Changing a minibinder against a DUF5615 family PIN-like protein

The starting design was an 89-residue minibinder that laid two helices against a DUF5615 family PIN-like protein from Methanothrix. All structures and binding effects described here were computed, and none was measured in a laboratory.

Target sequence: MRLLADENVPIKAIELLRKMGYDVLSISESTPQACDRDIMMLAEREGRILLTFDKDFGELAFNSITKPSCGIILFRIPLRSADYIALFIAGIIESGCDWPGNFAVVEPGRIRLRKL

Starting binder sequence: QEEPLDLSKVFEGVDEVRIPMIVLKSLRRLREEGKKVTVRNFYRAFIEESRKKLETDDKLDEKIKEEIRREIEEAEKKIKEAEEREAQQ

Predicted complex (target, then binder):
């Protein structure tokens, strides 16, 4: 599974996912000034699931001709510690939901999928 | 009608030094075995991964071993409570 982390995903989450064997591209490490459209185009070009905290990706994705076919995961969780966020993200990825082709909204206690 | 696991509760109050890899390995075990992520399935996997940690990690300090044993006991309690809730449905 290949992932793309936008600039708001903590480095601890990226490091944890890589330790678990995932191929994670980080916007913070590669193209920190990329706009949301460029991030989505990169995710689609490389076949990566987009991990984000930015709700604006929903509107952009549903109104765009170019959509990440591997899906988008929007986390709407309390921004407690970086350790908490990293563990929560890793646990969601490990649980193995149907990410491809979906815009997923992840909240405490539930996951909502909307087909792209 | 098995009770689904709420990951936000699993990580609430969890000491990330002691058990976070056990939690993640338990979730991975369920996925690899094709099991639903329910309270019962998760805590059964958690007990297995915790026992494996106690048996295979010779470098664990005794305070950490005791905490893992306590977490096993709490996991057994969570399974029993989930079974009781499910039986009342």
């Amino acid at each position: 599974m290949r992932l793309l982390a936008d600039e708001n995903v903590p480095i601890k989450a990226i490091e944890l996912l890589r330790k678990m064997g995932y191929d994670v591209l980080s916007i913070s490490e590669s193209t920190p000034q990329a706009c949301d459209r460029d991030i989505m185009m990169l995710a689609e070009r490389e076949g990566r699931i987009l991990l984000t905290f930015d709700k604006d990706f929903g509107e952009l994705a549903f109104n765009s001709i170019t959509k990440p076919s591997c899906g988008i995961i929007l986390f709407r969780i309390p921004l407690r510690s970086a350790d908490y966020i990293a563990l929560f993200i890793a646990g969601i990825i490990e649980s193995g939901c149907d990410w491809p082709g979906n815009f997923a909204v992840v909240e405490p206690g539930r996951i909502r999928l909307r087909k792209l | 009608q098995e009770e689904p696991l709420d990951l936000s509760k699993v990580f609430e109050g969890v000491d990330e030094v002691r058990i976070p890899m056990i939690v993640l390995k338990s979730l991975r075990r369920l996925r690899e075995e094709g099991k639903k992520v329910t309270v019962r399935n998760f805590y059964r996997a958690f007990i297995e991964e915790s026992r494996k940690k106690l048996e295979t990690d010779d470098k664990l300090d005794e305070k950490i071993k005791e905490e893992i044993r306590r977490e096993i006991e709490e996991a057994e309690k969570k399974i029993k409570e989930a079974e009781e809730r499910e039986a009342q449905q």

The binder's first helix set Leu7, Ser8 and Phe11 against a largely hydrophobic patch formed by target Tyr84, Leu87, Phe88, Gly91, Ile92 and Pro108. Along its second helix, Pro20 met target Leu87, Leu24 met target Leu16, Met20 and Ala90, and Leu27 covered target Gly91. Binder Arg28 and Arg31 formed salt bridges with target Glu94. Each mutant was built on, and compared with, the current lead, meaning the best design up to that point.

Note on p.Asp15Gln/p.Glu16Ser/p.Pro20Ala/p.Met21Glu: predicted binding went up. The binder shifted, Ala20 reached target Tyr84 as well as Leu87, and Glu21 settled on Leu87, whereas methionine had only grazed target Leu16 and Lys19. Removing proline may have let the helix sit more comfortably, though no change was tested alone. This mutant became the current lead.

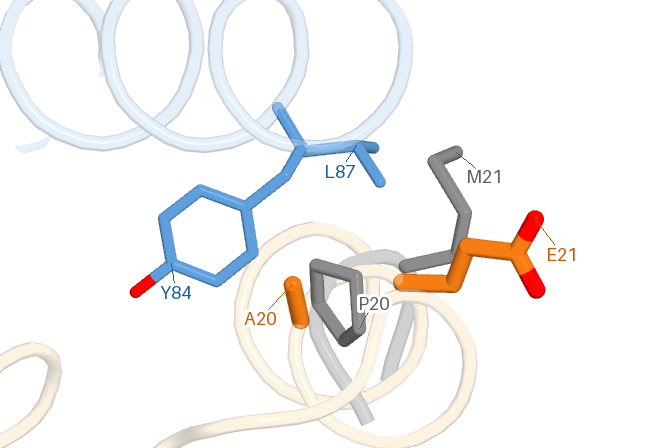
p.Pro20Ala/p.Met21Glu near target Tyr84 and Leu87, with the old binder overlaid on the new pose, old side chains gray, new ones orange and target residues blue. Each close-up shows one of several predicted models, with close polar atoms joined by dashes; some don't hold up in repeat predictions, and the text doesn't count them.

The p.Val37Glu mutant was predicted to bind far less strongly. Valine, in a binder loop, had only brushed target Ser95, yet the mutant could not be placed reliably. Repulsion from target Glu94 is conceivable, but that faint contact did not explain so large a loss.

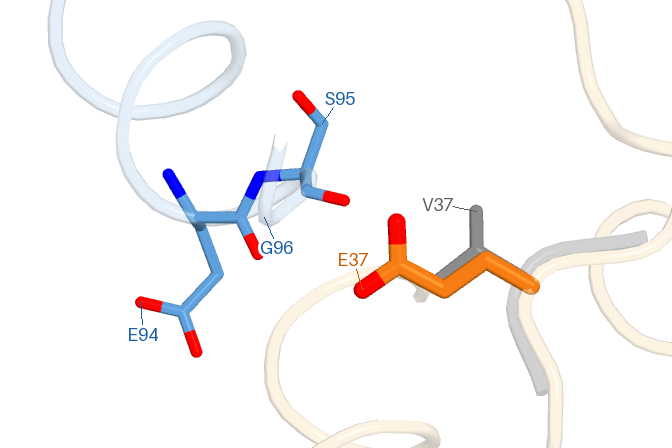
p.Val37Glu overlaid on the earlier pose, near target Glu94, Ser95 and Gly96.

Built into the current lead, p.Val14Tyr loosened modelled binding. The binder backbone here had hydrogen-bonded to target Arg80 and Tyr84, and only the Tyr84 bond survived. A bulky ring may have disturbed the way this loop lay.

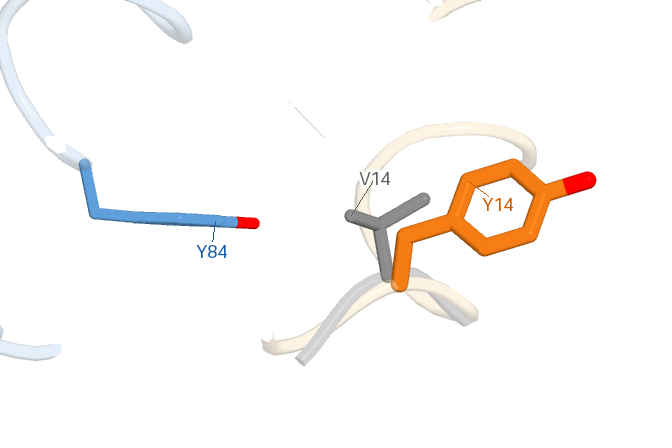
p.Val14Tyr beside target Tyr84.

Note on p.Val17Ala/p.Leu24Ile/p.Leu27Met/p.Arg31Asn: computed binding went down sharply. In a shifted pose, Ala17 lost valine's contacts with target Asp83 and Tyr84, and Ile24 no longer reached target Leu16 or Leu87. Met27 and Asn31 touched target Ser95, but the salt bridge from position 31 to target Glu94 was gone. Thinner packing and the missing charge could both have contributed.

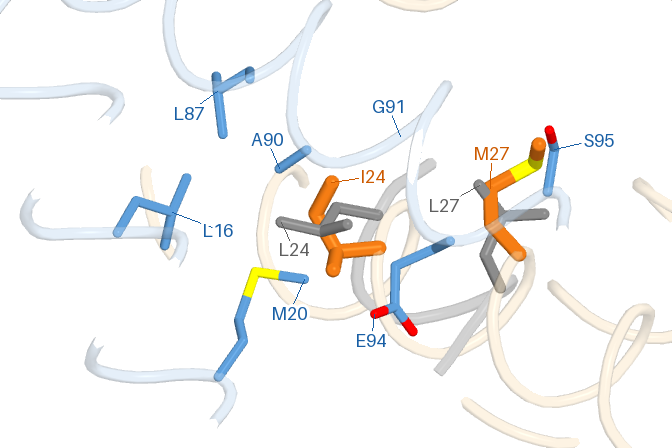
p.Leu24Ile/p.Leu27Met among target Leu16, Met20, Leu87, Ala90, Gly91 and Ser95.

The p.Lys9Asn/p.Val14Trp mutant was expected to bind less strongly. Asn9 gave up lysine's contact with target Gly109. Trp14 lay against target Leu87, Phe88 and Gly91, but its backbone lost the hydrogen bonds to target Arg80 and Tyr84, and binder Leu7 left target Gly91 and Ile92. The new hydrophobic contacts apparently did not repay these losses.

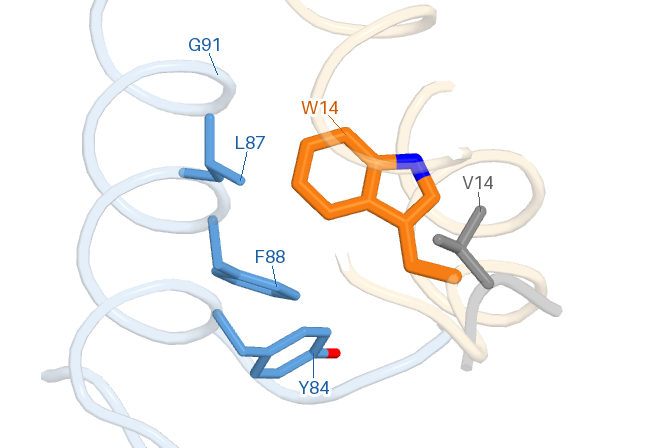
p.Val14Trp with target Tyr84, Leu87, Phe88 and Gly91.

Introduced into the current lead, p.Arg31Tyr greatly weakened predicted binding. Arginine had paired with target Glu94, and with tyrosine no dependable pose emerged. As the only change, it suggested that a long, positively charged side chain mattered opposite that carboxylate.

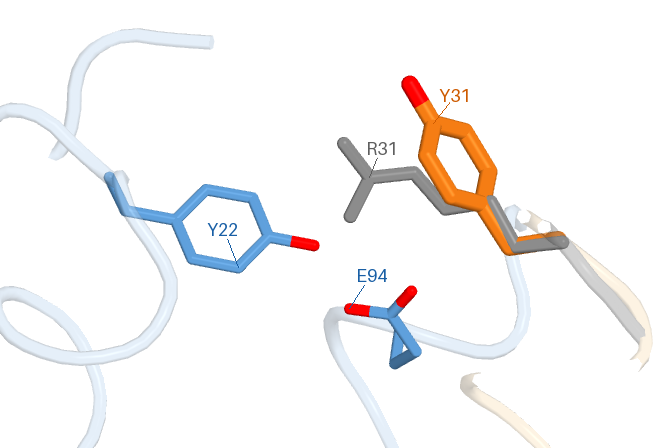
p.Arg31Tyr overlaid on the earlier pose, near target Tyr22 and Glu94.

Note on p.Ser8Ala/p.Phe11Tyr: modelled binding rose. Ala8 lost serine's side-chain hydrogen bonds but kept the backbone bond to target Gly109 and the packing along Gly109, Arg110 and Ile111. Tyr11 stayed on target Phe88 and added Ile92, while losing a backbone bond to target Tyr84. The backbone of binder Gln15 also gained a bond to target Arg80. A better-seated ring may have helped, but the changes were not separated, and both were carried forward.

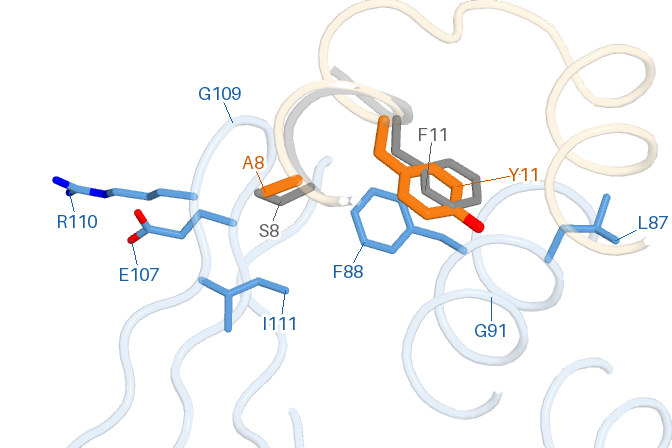
p.Ser8Ala/p.Phe11Tyr with target Leu87, Phe88, Gly109, Arg110 and Ile111.

The p.Val17Tyr mutant bound less strongly in the prediction. Tyrosine kept valine's contacts with target Asp83 and Tyr84 and added Leu87. However, binder Ala20 came off target Tyr84, and binder Arg31 lost a hydrogen bond to target Tyr22, as though the larger ring had nudged the second helix out of place.

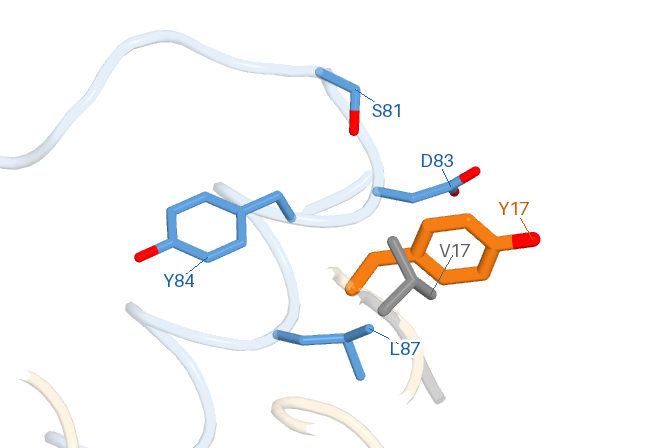
p.Val17Tyr near target Ser81, Asp83, Tyr84 and Leu87.

Added to the current lead, p.Glu12Met/p.Leu27His loosened computed binding severely. Glutamate had touched only target Gly109, while Met12 also spread over Phe88, Val106, Pro108 and Arg110. Meanwhile binder Ala8 lost its backbone bond to Gly109, Leu7 left target Ile92, and His27 lost target Gly91. Methionine may have displaced the first helix, or polar histidine may have suited the flat glycine surface poorly.

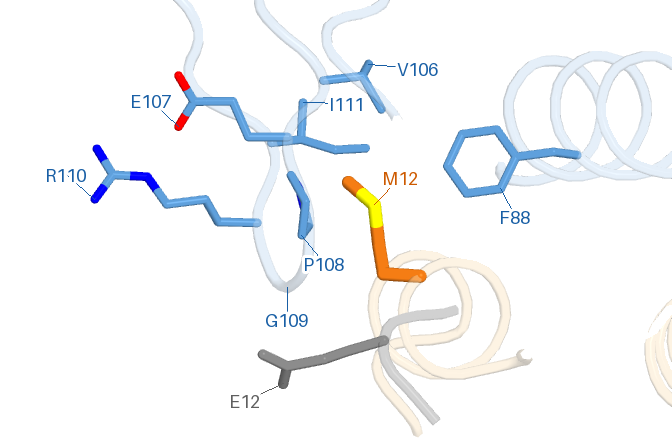
p.Glu12Met with target Phe88 and the stretch from Val106 to Ile111.

Note on p.Gln15Tyr/p.Val17Leu/p.Glu21Leu/p.Arg28Asn: predicted binding fell steeply. In the current lead, Gln15 had hydrogen-bonded to target Arg80, Val17 and Glu21 had together covered target Asp83, Tyr84 and Leu87, and Arg28 had paired with target Glu94. The mutant's placement was too uncertain to show which disruption mattered.

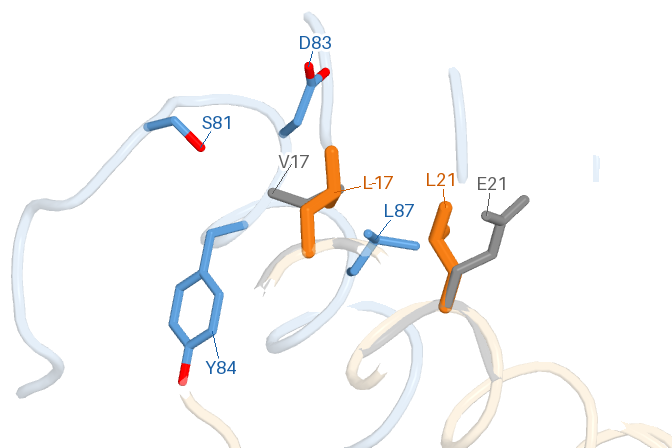
p.Val17Leu/p.Glu21Leu overlaid on the earlier pose, near target Asp83, Tyr84 and Leu87.

The p.Val14Ile mutant was predicted to bind more strongly. Isoleucine kept the backbone hydrogen bond to target Tyr84, and binder Arg31 lost its bond to target Tyr22, so the contacts did not explain the gain. A slightly larger side chain with valine's beta branching may have suited the loop better than the aromatic rings had. This became the current lead.

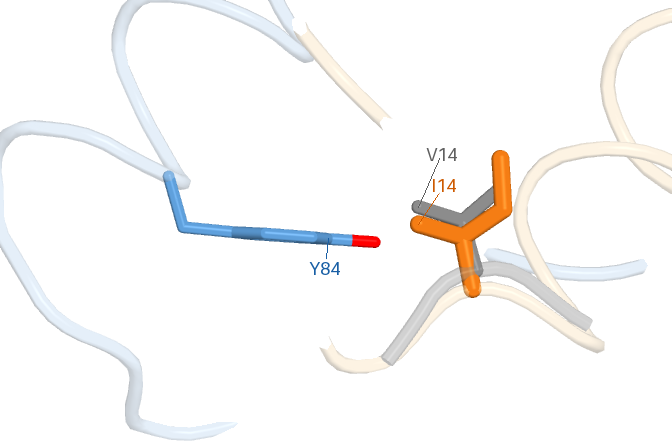
p.Val14Ile beside target Tyr84.

Placed in the current lead, p.Tyr11Phe/p.Glu12Ser/p.Ile14Leu/p.Arg31Val greatly loosened modelled binding. Tyr11 had rested on target Phe88 and Ile92, and Glu12 on target Pro108 and Gly109, but the mutant gave no trustworthy pose for comparison. Valine could not replace Arg31's salt bridge with target Glu94, echoing p.Arg31Tyr, although the other changes may have shared the blame.

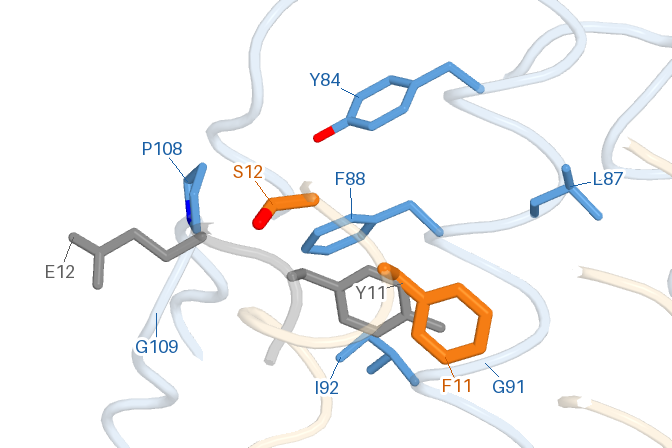
p.Tyr11Phe/p.Glu12Ser near target Phe88, Ile92, Pro108 and Gly109.

Note on p.Tyr11Phe/p.Arg28Glu: computed binding dropped a long way. Phe11 kept target Phe88 and regained the backbone bond to Tyr84, but lost Ile92. Glu28 stayed on target Met20 and left Glu94. Putting a negative charge near that glutamate was plausibly costly, though its effect could not be separated from that of the ring change.

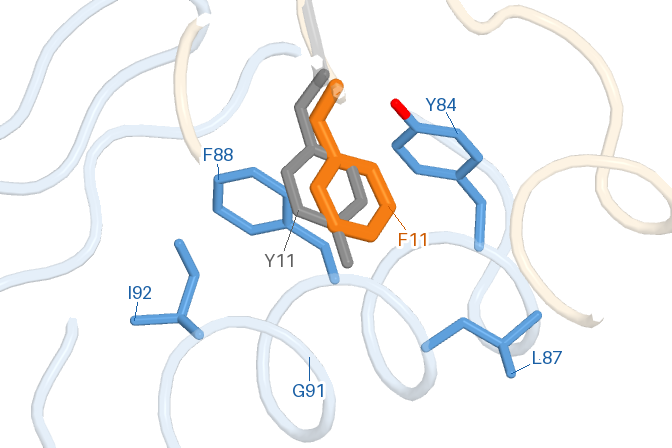
p.Tyr11Phe among target Tyr84, Leu87, Phe88, Gly91 and Ile92.

The p.Leu7Ile/p.Ala8Ser mutant was expected to bind more strongly. Ile7 retained target Ile92 and also reached Ser95. The restored Ser8 kept alanine's contacts and added a hydrogen bond to the backbone of target Arg110, while binder Tyr11 gained target Pro108. A small hydroxyl group can satisfy exposed backbone without crowding it. Both changes passed into the current lead.

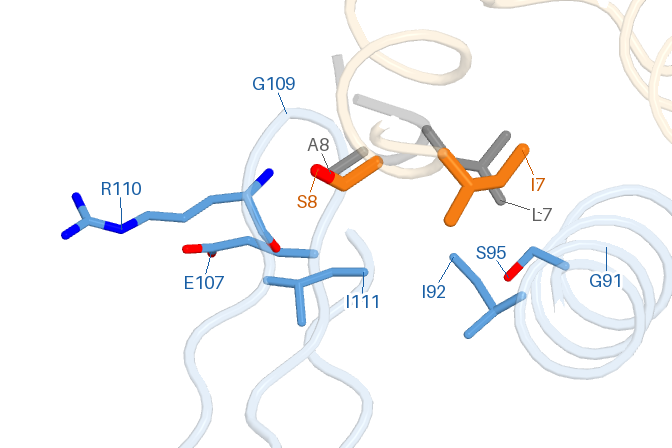
p.Leu7Ile/p.Ala8Ser with target Ile92, Ser95, Gly109, Arg110 and Ile111.

Built into the current lead, p.Glu12Gln roughly preserved predicted binding. Glutamine leaned on target Gly109 just as glutamate had, suggesting that the charge mattered little here. The change was not kept.

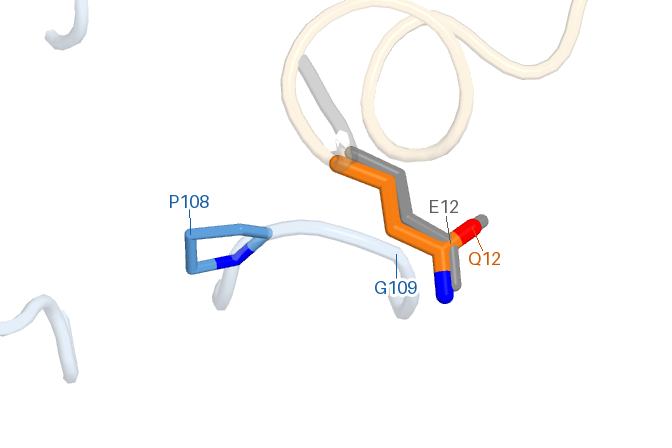
p.Glu12Gln beside target Pro108 and Gly109.

Note on p.Ile7Leu/p.Ser8Phe/p.Ala20Gly/p.Val37Leu: modelled binding went down heavily. Phe8 lay on target Phe88, Pro108 and Gly109 without serine's hydrogen bonds, and Leu7 lost target Ser95. Gly20 left target Tyr84 and only skimmed Leu87, while Leu37 remained peripheral. Binder Tyr11 traded target Ile92 and Pro108 for Leu87. Excess bulk at position 8 and a helix-weakening glycine were both plausible causes.

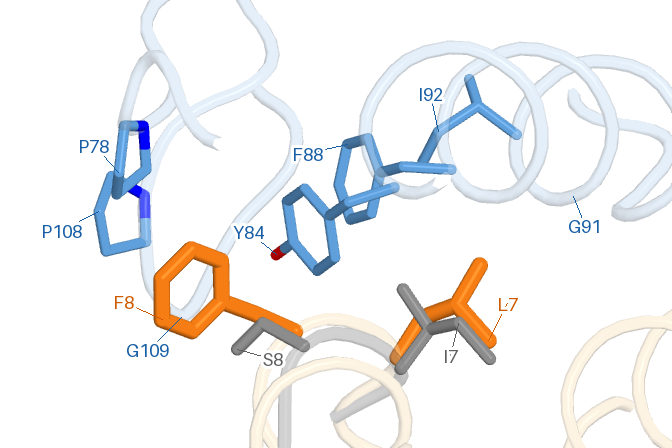
p.Ile7Leu/p.Ser8Phe near target Phe88, Ile92, Pro108 and Gly109, with the old binder overlaid on the new pose.

The p.Ile7Leu mutant was computed to bind less strongly. Leucine held target Ile92 but lost Ser95, and binder Leu27 slipped off target Glu94. This reversal isolated position 7: with Ser8 present, the prediction preferred isoleucine. The two side chains are isomers, so the preference probably came from shape.

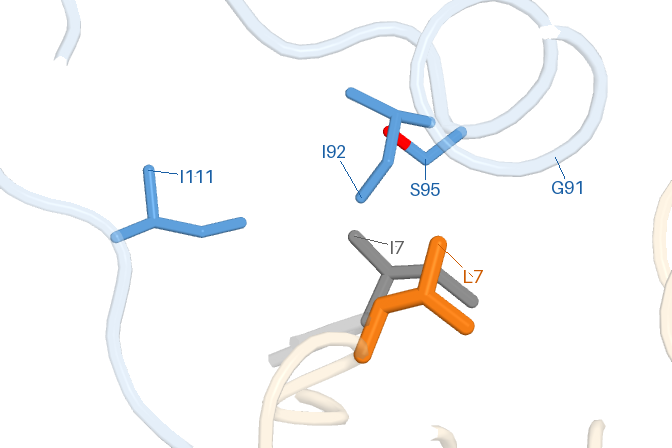
p.Ile7Leu among target Gly91, Ile92, Ser95 and Ile111.

Introduced into the current lead, p.Ser8Met/p.Ser16Val/p.Leu24Arg/p.Val37Leu loosened predicted binding. Met8 added target Phe88 and Val106 but lost the hydrogen bonds to Gly109 and Arg110. Arg24 kept most of leucine's contacts while bringing a charge to the nonpolar patch around target Leu16, Met20 and Ala90. Val16 made no lasting contact, and Leu37 settled on target Ser95. The lost bonds or the new charge may have outweighed the added packing.

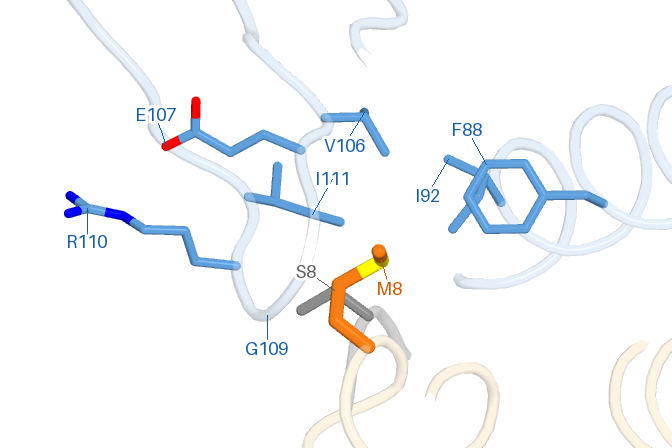
p.Ser8Met with target Phe88, Val106, Gly109, Arg110 and Ile111.

Note on p.Leu27Asn: computed binding went down. Leucine had covered target Gly91, Glu94 and Ser95. Asparagine hydrogen-bonded to the Gly91 backbone but packed only against Glu94, which binder Leu24 no longer reached. The polar bond seemed a poor exchange for broad nonpolar cover.

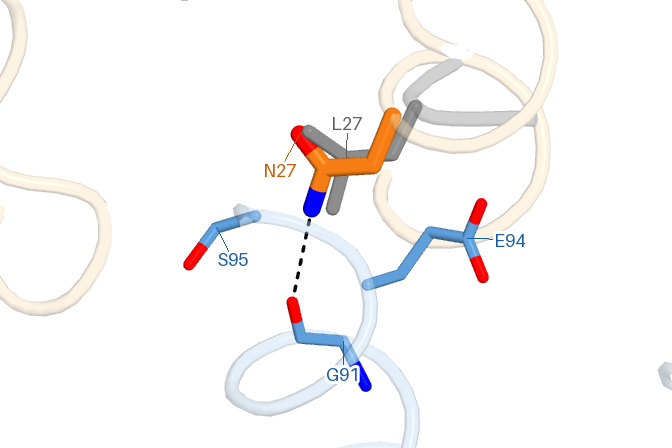
p.Leu27Asn near target Gly91, Glu94 and Ser95.

The best design overall was the lead established by p.Leu7Ile/p.Ala8Ser. It was predicted to bind far better than the start, with a confidently modelled interface. Because position 8 had returned to serine, its net changes were p.Leu7Ile/p.Phe11Tyr/p.Val14Ile/p.Asp15Gln/p.Glu16Ser/p.Pro20Ala/p.Met21Glu.

Final binder sequence: QEEPLDISKVYEGIQSVRIAEIVLKSLRRLREEGKKVTVRNFYRAFIEESRKKLETDDKLDEKIKEEIRREIEEAEKKIKEAEEREAQQ

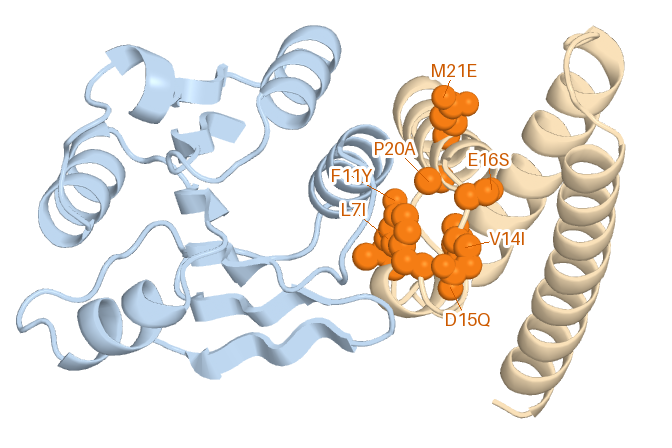
The whole final complex, with the target pale blue, the binder pale orange and side chains that differ from the start as orange spheres.

On the binder's first helix, the predictions favored isoleucine at position 7 against target Ile92 and Ser95, a small residue at 8 bonding to the target backbone around Gly109, and an aromatic ring at 11 over target Phe88 and Ile92. In the following loop they favored isoleucine at 14, its backbone bonded to target Tyr84. On the second helix they favored compact nonpolar residues at 17 and 20 near target Tyr84, leucines at 24 and 27 over target Met20, Ala90 and Gly91, and arginines at 28 and 31 facing target Glu94. The preferences at 8, 11, 20, 24 and 28 were less certain, resting only on combined changes.

The predictions disfavored aromatic bulk at binder positions 14 and 17, polar residues at 27, glutamate at 37 and the loss of Arg31. Large side chains at 8 appeared only in mutants that fared worse. Against this target, the modelled gains came with modest changes in shape, while bigger side chains often won contacts of their own as their neighbors lost theirs.